Substitutions in a minibinder against a Nocardia farcinica hydrolase

The target was a putative hydrolase from Nocardia farcinica, and the binder was a 64-residue minibinder. All structures and outcomes here are model predictions, and none was tested experimentally.

Target sequence: MARRLGDARFGAEFLSTSLPLPAAVMPMSPWYDMALTGATLDTLAHLDAVVQRPLLARMRAAYLGDHSPTTPLANPLHADLDGFPPTLIYTGAEETLVSDTERFAERARAAGVDIHYEIAPGMQHSFAFLAGRAPEADDAVAHMAAWLRRHLGLAPAGA

Starting design: MKYKIKKLKSFDKEIALFKLDLGDGDSHHYFGKNDSKSPDDLIAVSPFDEEYDEEFFKELAEKI

Backbone model:
């Protein structure tokens, strides 16, 4: 049985025995720590227009039911990450979820996962949706595209 | 857990966007080759919780 709780925030649920692992995972502004223990929830709260502790607490209540906020399927920081697929994470530097990305990447590297993340200066939650409108989002999307092309096994773009 | 893969859109002859429906209201977005049949051929992309943003995926696909 899968130990899934919602979207297990971008790939941790794929470690269950009931789902095939994807070839790679590209989370954007992931919320991994449903226990809400990340320091940037407080220290960067003044910069994030959307993602705040009260909103996340309401979303947590909707997702967890009677499960602990530290259960591995709801909190990848507590999951066994052995065998997790290659991962690229993008997070804005001005969002409350920076700590989630940094802490997950630390654990993933310790488990031997091929992982890279970018903390984009001046950008907020899910800033890649600004592609076509902000140079920083355009740069991130270009890097995401090149990464996707490589992991899909496609020939390099152009000559 | 049961899942269902649905092709949402082909962008060119090489690349398509897929959705994995987990049967409980959750879904994930994936990029892959047009002929992909399984999540292990696909790359999971989740830009914002459960919302689909067609403009973002179009921009990303155009640069792949």
């Amino acid at each position: 049985m899968a130990r899934r709780l919602g979207d297990a925030r971008f790939g941790a649920e794929f470690l269950s025995t009931s789902l095939p692992l994807p070839a790679a995972v590209m989370p954007m502004s992931p919320w991994y720590d449903m226990a809400l223990t990340g320091a940037t929830l407080d220290t960067l709260a003044h910069l994030d227009a959307v993602v705040q502790r009260p909103l996340l607490a309401r979303m947590r209540a909707a997702y967890l039911g009677d499960h602990s906020p530290t259960t591995p399927l709801a909190n990848p920081l507590h999951a066994d990450l052995d065998g997790f697929p290659p991962t690229l994470i993008y997070t804005g530097a001005e969002e409350t979820l920076v700590s989630d990305t940094e802490r997950f990447a630390e654990r993933a590297r310790a488990a031997g996962v091929d992982i890279h993340y970018e903390i984009a200066p001046g950008m907020q939650h899910s800033f890649a949706f600004l592609a076509g409108r902000a140079p920083e989002a355009d740069d991130a999307v270009a890097h995401m595209a090149a990464w996707l092309r490589r992991h899909l096994g496609l020939a390099p773009a152009g000559a | 857990m049961k899942y269902k893969i649905k092709k949402l859109k082909s962008f060119d002859k090489e690349i398509a966007l897929f959705k994995l429906d987990l049967g409980d209201g959750d879904s994930h977005h994936y990029f892959g080759k047009n002929d992909s049949k399984s999540p292990d051929d696909l790359i999971a992309v989740s830009p914002f919780d459960e919302e689909y943003d067609e403009e973002f995926f179009k921009e990303l696909a155009e640069k792949i």

The binder's fourth strand lay alongside a target strand, with binder Leu42 and Ala44 making backbone hydrogen bonds to target Ala23, Ala24 and Met26. Binder Phe56 sat against target Met28, Ala128, Phe129 and Met144, while binder Leu60 and Ile64 followed the target helix from Val141 to Arg149. Elsewhere, binder Tyr3 rested on target Leu19 and Pro20, and binder His28 hydrogen-bonded to target Glu13. This design served as the first running best.

1. With Y30E/F31Q/K33L in place, the binder was predicted to bind far worse. On its third strand, Tyr30 and Phe31 had only grazed the target, and Lys33 had leaned on target Leu154. The mutant could not be placed reliably, so its contacts were unknown. Trading two aromatic rings for polar groups may have weakened the binder's own fold.

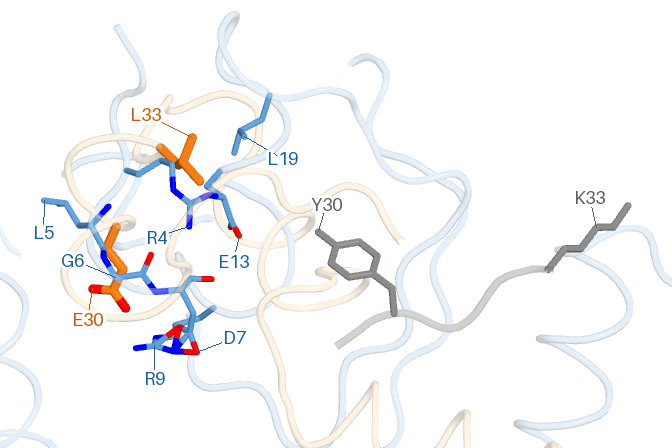
K33L and Y30E, laid onto the earlier pose near target Asp7, Arg9, Glu13 and Leu19, with old side chains gray, new ones orange and target residues blue. Only one of the repeated predictions is pictured each time, with dashes for its possible hydrogen bonds; the text follows the consensus of the predictions, so the two can differ.

2. L42I/L60F/I64L made the modelled binder much less sticky toward the target. Binder Ile42 kept the backbone bond to target Ala23, and binder Phe60 added target Met26 to the leucine's contacts. At the binder's C-terminus, however, Leu64 lost both packing and a backbone hydrogen bond with target Arg149. The bulkier ring or the altered branching may have displaced the chain end.

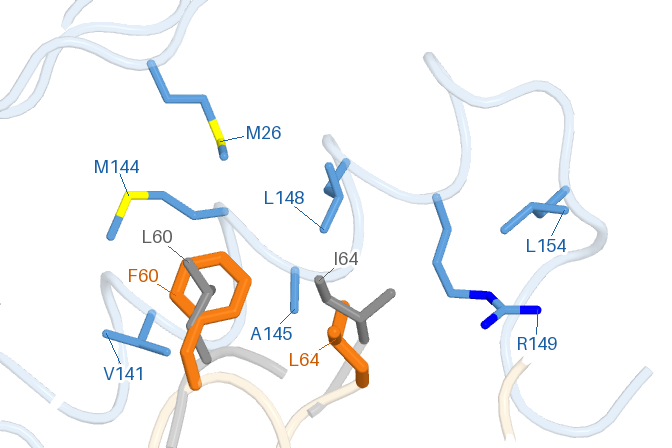
L60F and I64L beside target Met26, Met144, Leu148 and Arg149.

3. Carrying P39S/L42M, the binder was expected to bind about like the running best, which remained the starting design. Binder Ser39 gave up the proline's packing on target Pro20, while binder Met42 preserved the backbone bond to target Ala23. Elsewhere, binder Asp26 gained a salt bridge to target Arg9, and binder Pro47 traded target Met28 and Phe129 for Phe10. Gains and losses may have cancelled.

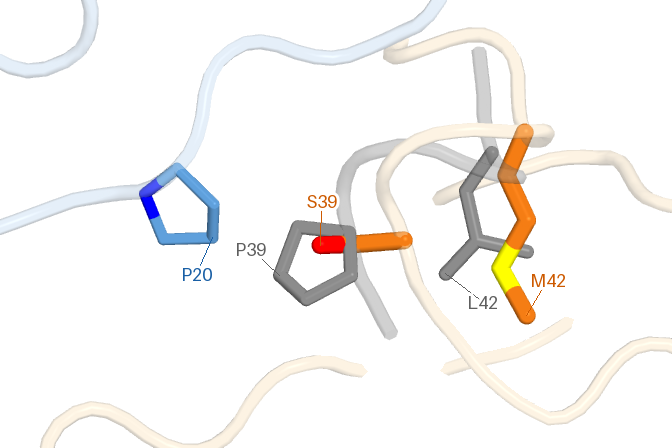
P39S and L42M with target Pro20.

4. For the I43L/F56Y/I64V mutant, predicted binding deteriorated sharply. Binder Leu43 and Val64 retained the partners of the isoleucines they replaced. Binder Tyr56 still met target Ala128 and Phe129 but lost Met28 and Met144. A hydroxyl is costly to bury between methionines, which could explain that retreat, although the other substitutions may also have contributed.

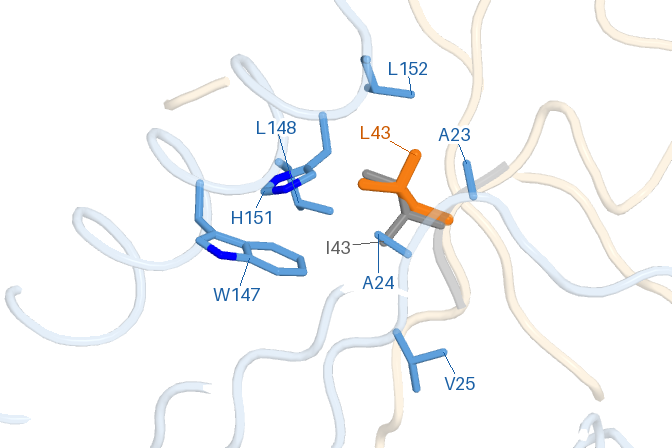
I43L among target Ala24, Trp147, Leu148, His151 and Leu152.

5. Computed binding under D40S/A44L/S46E was improved, and this mutant became the running best. Binder Ser40, like the aspartate, only skimmed the target. Binder Leu44 kept its backbone bonds and extended its packing from target Phe14 and Pro22 to Val25. Binder Glu46 exchanged the serine's contact with target Phe10 for backbone bonds to Met26 and Met28. The unchanged binder Phe48 gained a backbone bond to target Met28 and contacts with Ser29 and Val51. Fuller nonpolar packing and longer strand pairing plausibly explained the gain, though no substitution was tested alone.

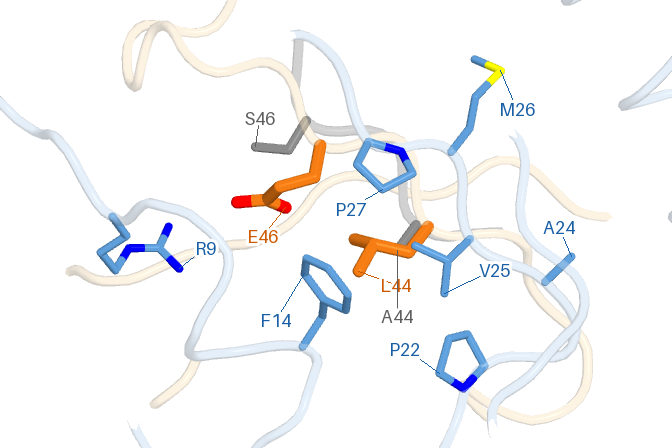
A44L and S46E along target Phe14, Pro22, Val25 and Met26.

6. With D26Y/D53V added, the binder was predicted to bind worse. In the running best, binder Asp26 had formed a salt bridge with target Arg9, and binder Asp53 had rested on target Phe129. The tyrosine made only glancing contacts and the valine no lasting ones. Binder Glu46 and Phe48 also lost their backbone bonds to target Met28, suggesting that the extended pairing had frayed.

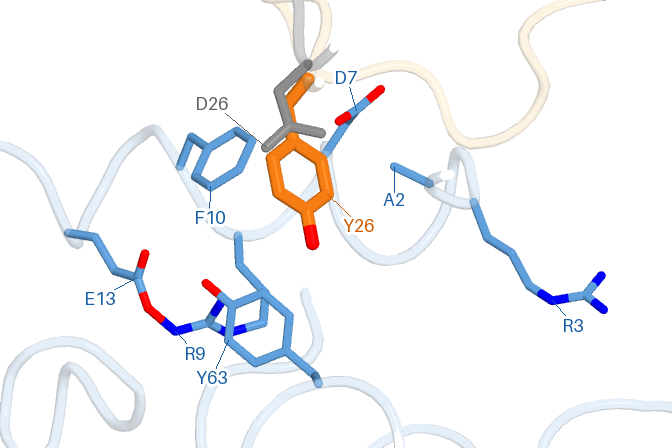
D26Y near target Ala2, Asp7, Arg9 and Tyr63.

7. E46F/L60I/I64L left the binder far less sticky in the model. Binder Phe46 lay against target Asp7 and Phe10 without the backbone bonds to Met26 and Met28, and binder Phe48 lost its recently gained contacts. Binder Ile60 no longer reached target Met144 or Leu148, and binder Leu64 again let go of target Arg149. Both strand and helix therefore seemed to have loosened.

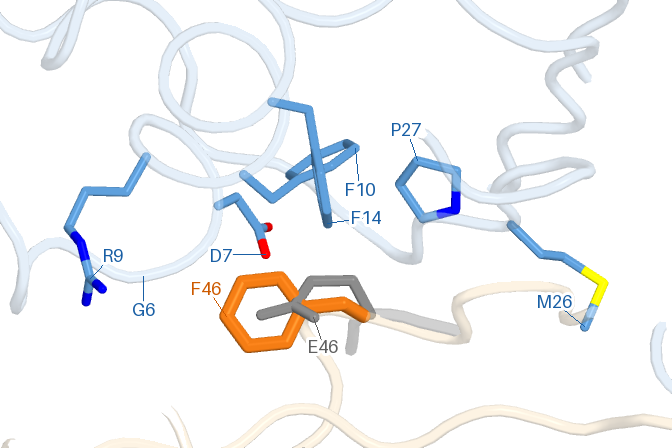
E46F beside target Asp7, Phe10 and Met26.

8. Carrying I15V/D24I/D26V, the binder was expected to bind worse than the running best. The shorter binder Val15 scarcely reached target Leu154, binder position 24 stayed out of steady contact, and binder Val26 could not form the salt bridge to target Arg9. Binder Phe48 also lost its hold on target Met28, Ser29 and Val51. The added nonpolar groups apparently found nothing on the target to bury against.

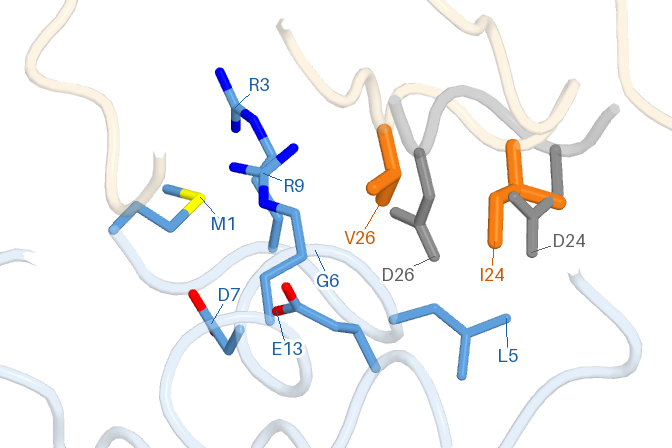
D26V and D24I near target Arg3, Asp7, Arg9 and Glu13.

9. For the E46L/K63I mutant, modelled binding fell steeply. Binder Leu46 kept both backbone bonds and touched target Phe10 and Pro27, while binder Ile63 met target Val141 as the lysine had. Binder Pro47 lost target Phe129, but the contacts did not explain so large a drop. Removing two charged side chains may have carried a cost of its own.

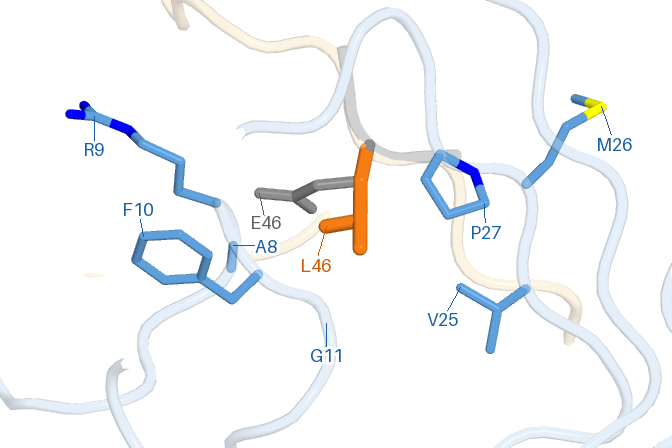
E46L beside target Phe10, Met26 and Pro27.

10. Predicted binding under D53I/L60Y was severely impaired. Binder Ile53 lost target Phe129, and binder Tyr60 merely brushed target Val141 and Ala145, where leucine had nestled against those residues as well as Met144 and Leu148. The binder shifted and shed backbone bonds at its Glu46 and Phe48. A large ring with a polar tip may have fitted poorly on this nonpolar helix face.

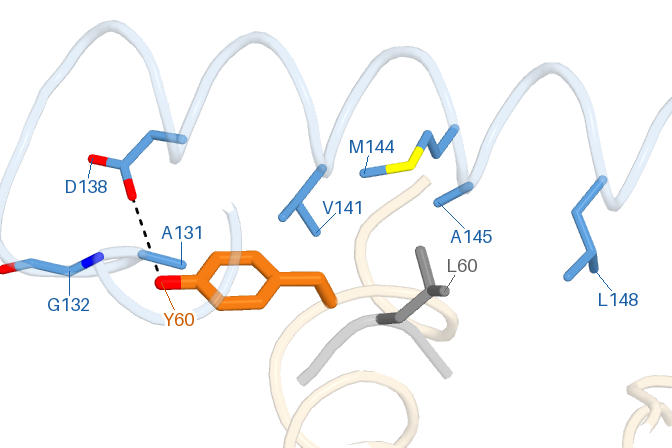
L60Y with target Val141, Met144, Ala145 and Leu148.

11. With M1L/D53H in place, the binder was computed to bind worse. Binder position 1 remained marginal near target Ser18, and binder His53 kept the aspartate's contact with target Phe129. Farther away, binder Phe48 lost target Ser29 and Leu97. The contacts at the substituted positions offered no clear explanation.

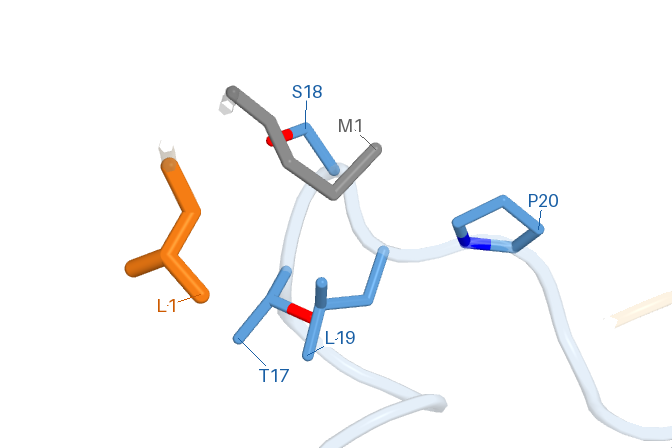
M1L near target Thr17, Ser18, Leu19 and Pro20.

12. D26S/L42M rendered the modelled binder stickier, and both substitutions were carried into the new running best. Binder Ser26 gave up the salt bridge to target Arg9 and only grazed Arg3, so that bridge appeared dispensable. Binder Met42 kept the backbone bond to target Ala23. New packing joined binder Leu20 to target Leu19 and binder Glu46 to target Phe10. Subtle resettling may have helped, but neither substitution could be credited alone.

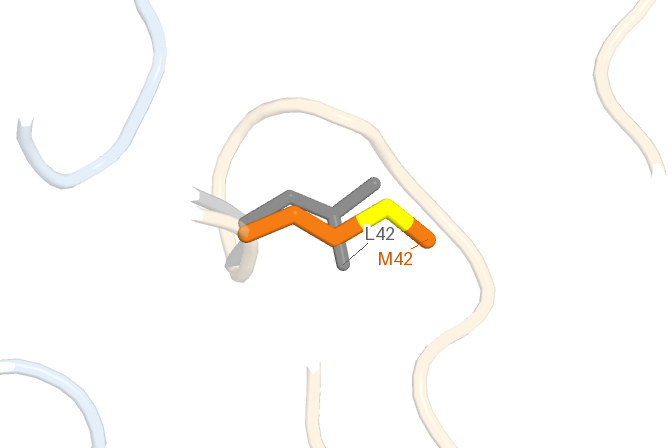
L42M, with no target residue close enough to be drawn.

13. Carrying Y3F/F48L/L60Y, the binder was predicted to bind far worse than the running best. Binder Phe3 still covered target Leu19 and Pro20. Binder Phe48 had sat among target Phe10, Ser29, Val51, Leu97 and His125, but leucine there made no stable contact, perhaps lacking the ring's reach and flat surface. Binder Tyr60 gained target Val141 while losing Leu148, and binder Phe56 slipped off target Met144.

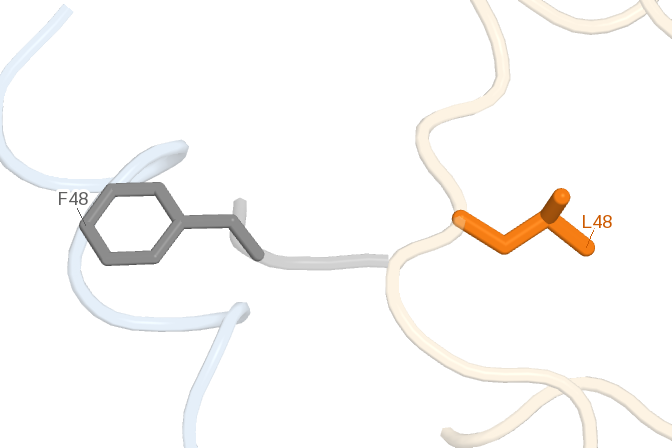
F48L, with the old binder laid onto the new pose and no target residue near enough to be drawn.

14. For the H28F/F48S/L60I mutant, expected binding deteriorated greatly. Binder Phe28 replaced a hydrogen bond to target Glu13 with packing against Glu13, Phe14, Thr17 and Leu19. The small binder Ser48 vacated the phenylalanine's site, and binder Ile60 held only target Val141. Isoleucine branches close to the backbone, which may explain why it missed target Met144 and Leu148 both here and in mutant 7.

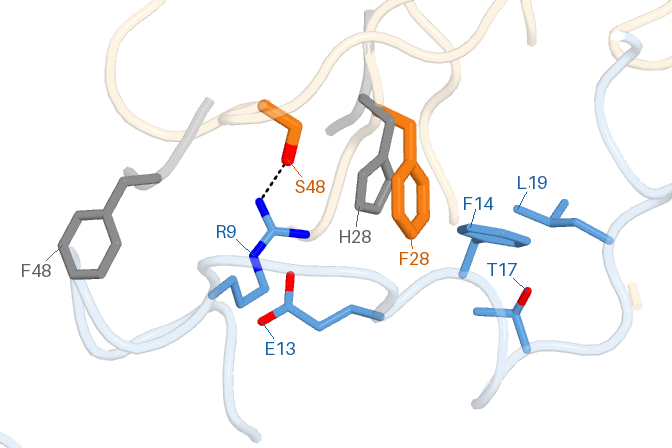
F48S and H28F near target Arg9, Glu13, Phe14 and Leu19, with the old binder laid onto the new pose.

15. Computed binding under F31M/M42K/E46L was impaired. Binder Met31 largely withdrew from target Leu148, while binder Lys42 maintained the backbone bond to target Ala23. Binder Leu46 again kept its strand pairing, but binder Phe48 lost its bond to target Met28. Binder Glu59 also came near target Asp138, so repulsion between like charges may have added to these losses.

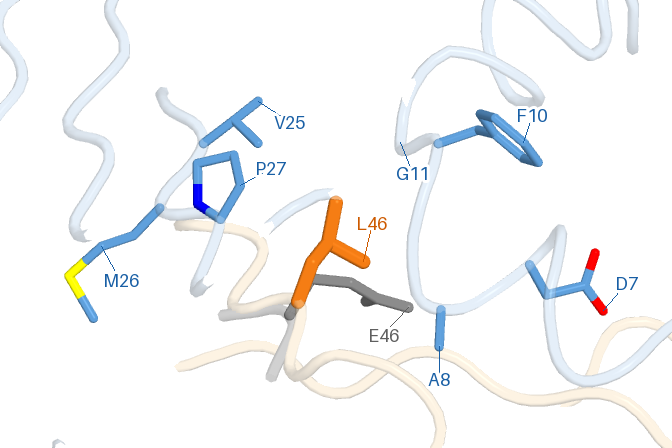
E46L among target Ala8, Phe10, Met26 and Pro27.

16. I43F/F56M/K63Y made the binder much less sticky in the prediction. Binder Phe43 added contacts with target Ala23 and Met26, and binder Tyr63 settled on target Ala131, Gly132 and Val141. Yet binder Met56 retained only target Phe129, and binder Leu60 lost target Met144 and Ala145. The new aromatic contacts apparently could not offset a poorly seated helix.

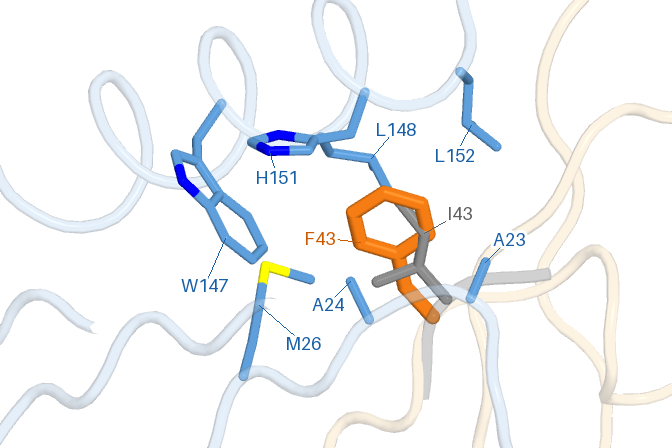
I43F among target Ala23, Met26, Trp147, Leu148 and His151.

17. Carrying Y3F/F56L/I64F, the binder was expected to bind far worse than the running best. Binder Phe3 preserved the tyrosine's contacts, but binder Leu56 reached only target Phe129. Binder Phe64 left target Leu148 and Arg149 for Met26, Val141 and Met144. The binder shifted, and its Glu46 lost both backbone bonds, suggesting that altered packing along the helix could disturb the strand too.

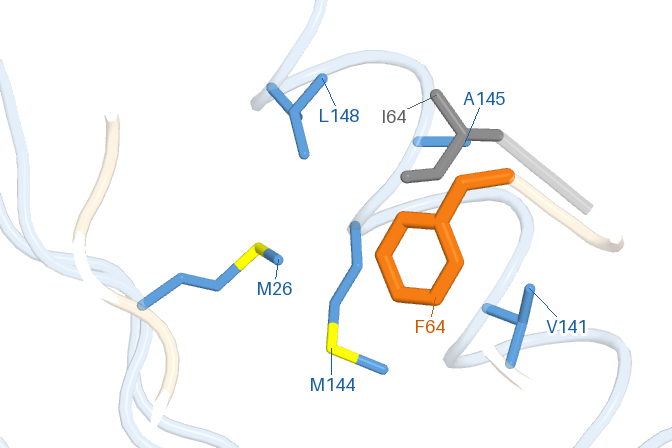
I64F near target Met26, Val141, Met144 and Ala145, with the old binder laid onto the new pose.

The best design overall was mutant 12, which carried D26S/D40S/L42M/A44L/S46E and was predicted to bind better than the starting design, with a confidently modelled interface.

Final design: MKYKIKKLKSFDKEIALFKLDLGDGSSHHYFGKNDSKSPSDMILVEPFDEEYDEEFFKELAEKI

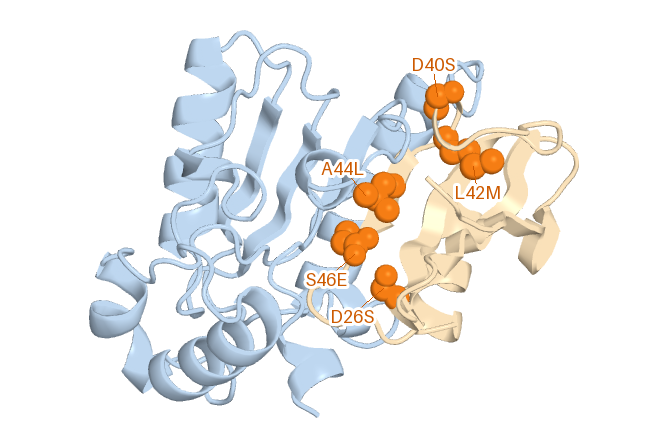
The final complex, with the target pale blue, the binder pale orange and the side chains of D26S/D40S/L42M/A44L/S46E as orange spheres.

For this target, the predictions favored extended backbone pairing between binder positions 42 to 48 and target Ala23 to Met28. Along that stretch, they favored binder Ile43 against target Leu148, His151 and Leu152, binder Leu44 against target Phe14, Pro22 and Val25, and the ring of binder Phe48 near target Val51, Leu97 and His125. Mutants with glutamate at binder position 46 fared better than those with leucine or phenylalanine, while position 42 kept its backbone bond with every side chain tried.

On the neighboring nonpolar surface, the predictions favored a close match in shape: phenylalanine at binder position 56 to span target Met28, Phe129 and Met144, leucine at binder position 60 against the target helix, and isoleucine at binder position 64 beside target Arg149. Every mutant that altered one of these three fared far worse, even when the change was conservative.

The predictions argued against shrinking binder Phe48, placing aromatic rings at binder positions 43, 60 or 64, and replacing the binder's charged residues with nonpolar ones. They favored keeping binder Asp53 and accepted a small polar serine at binder position 26. Because substitutions always came in groups, each preference remains an inference from the combinations tried.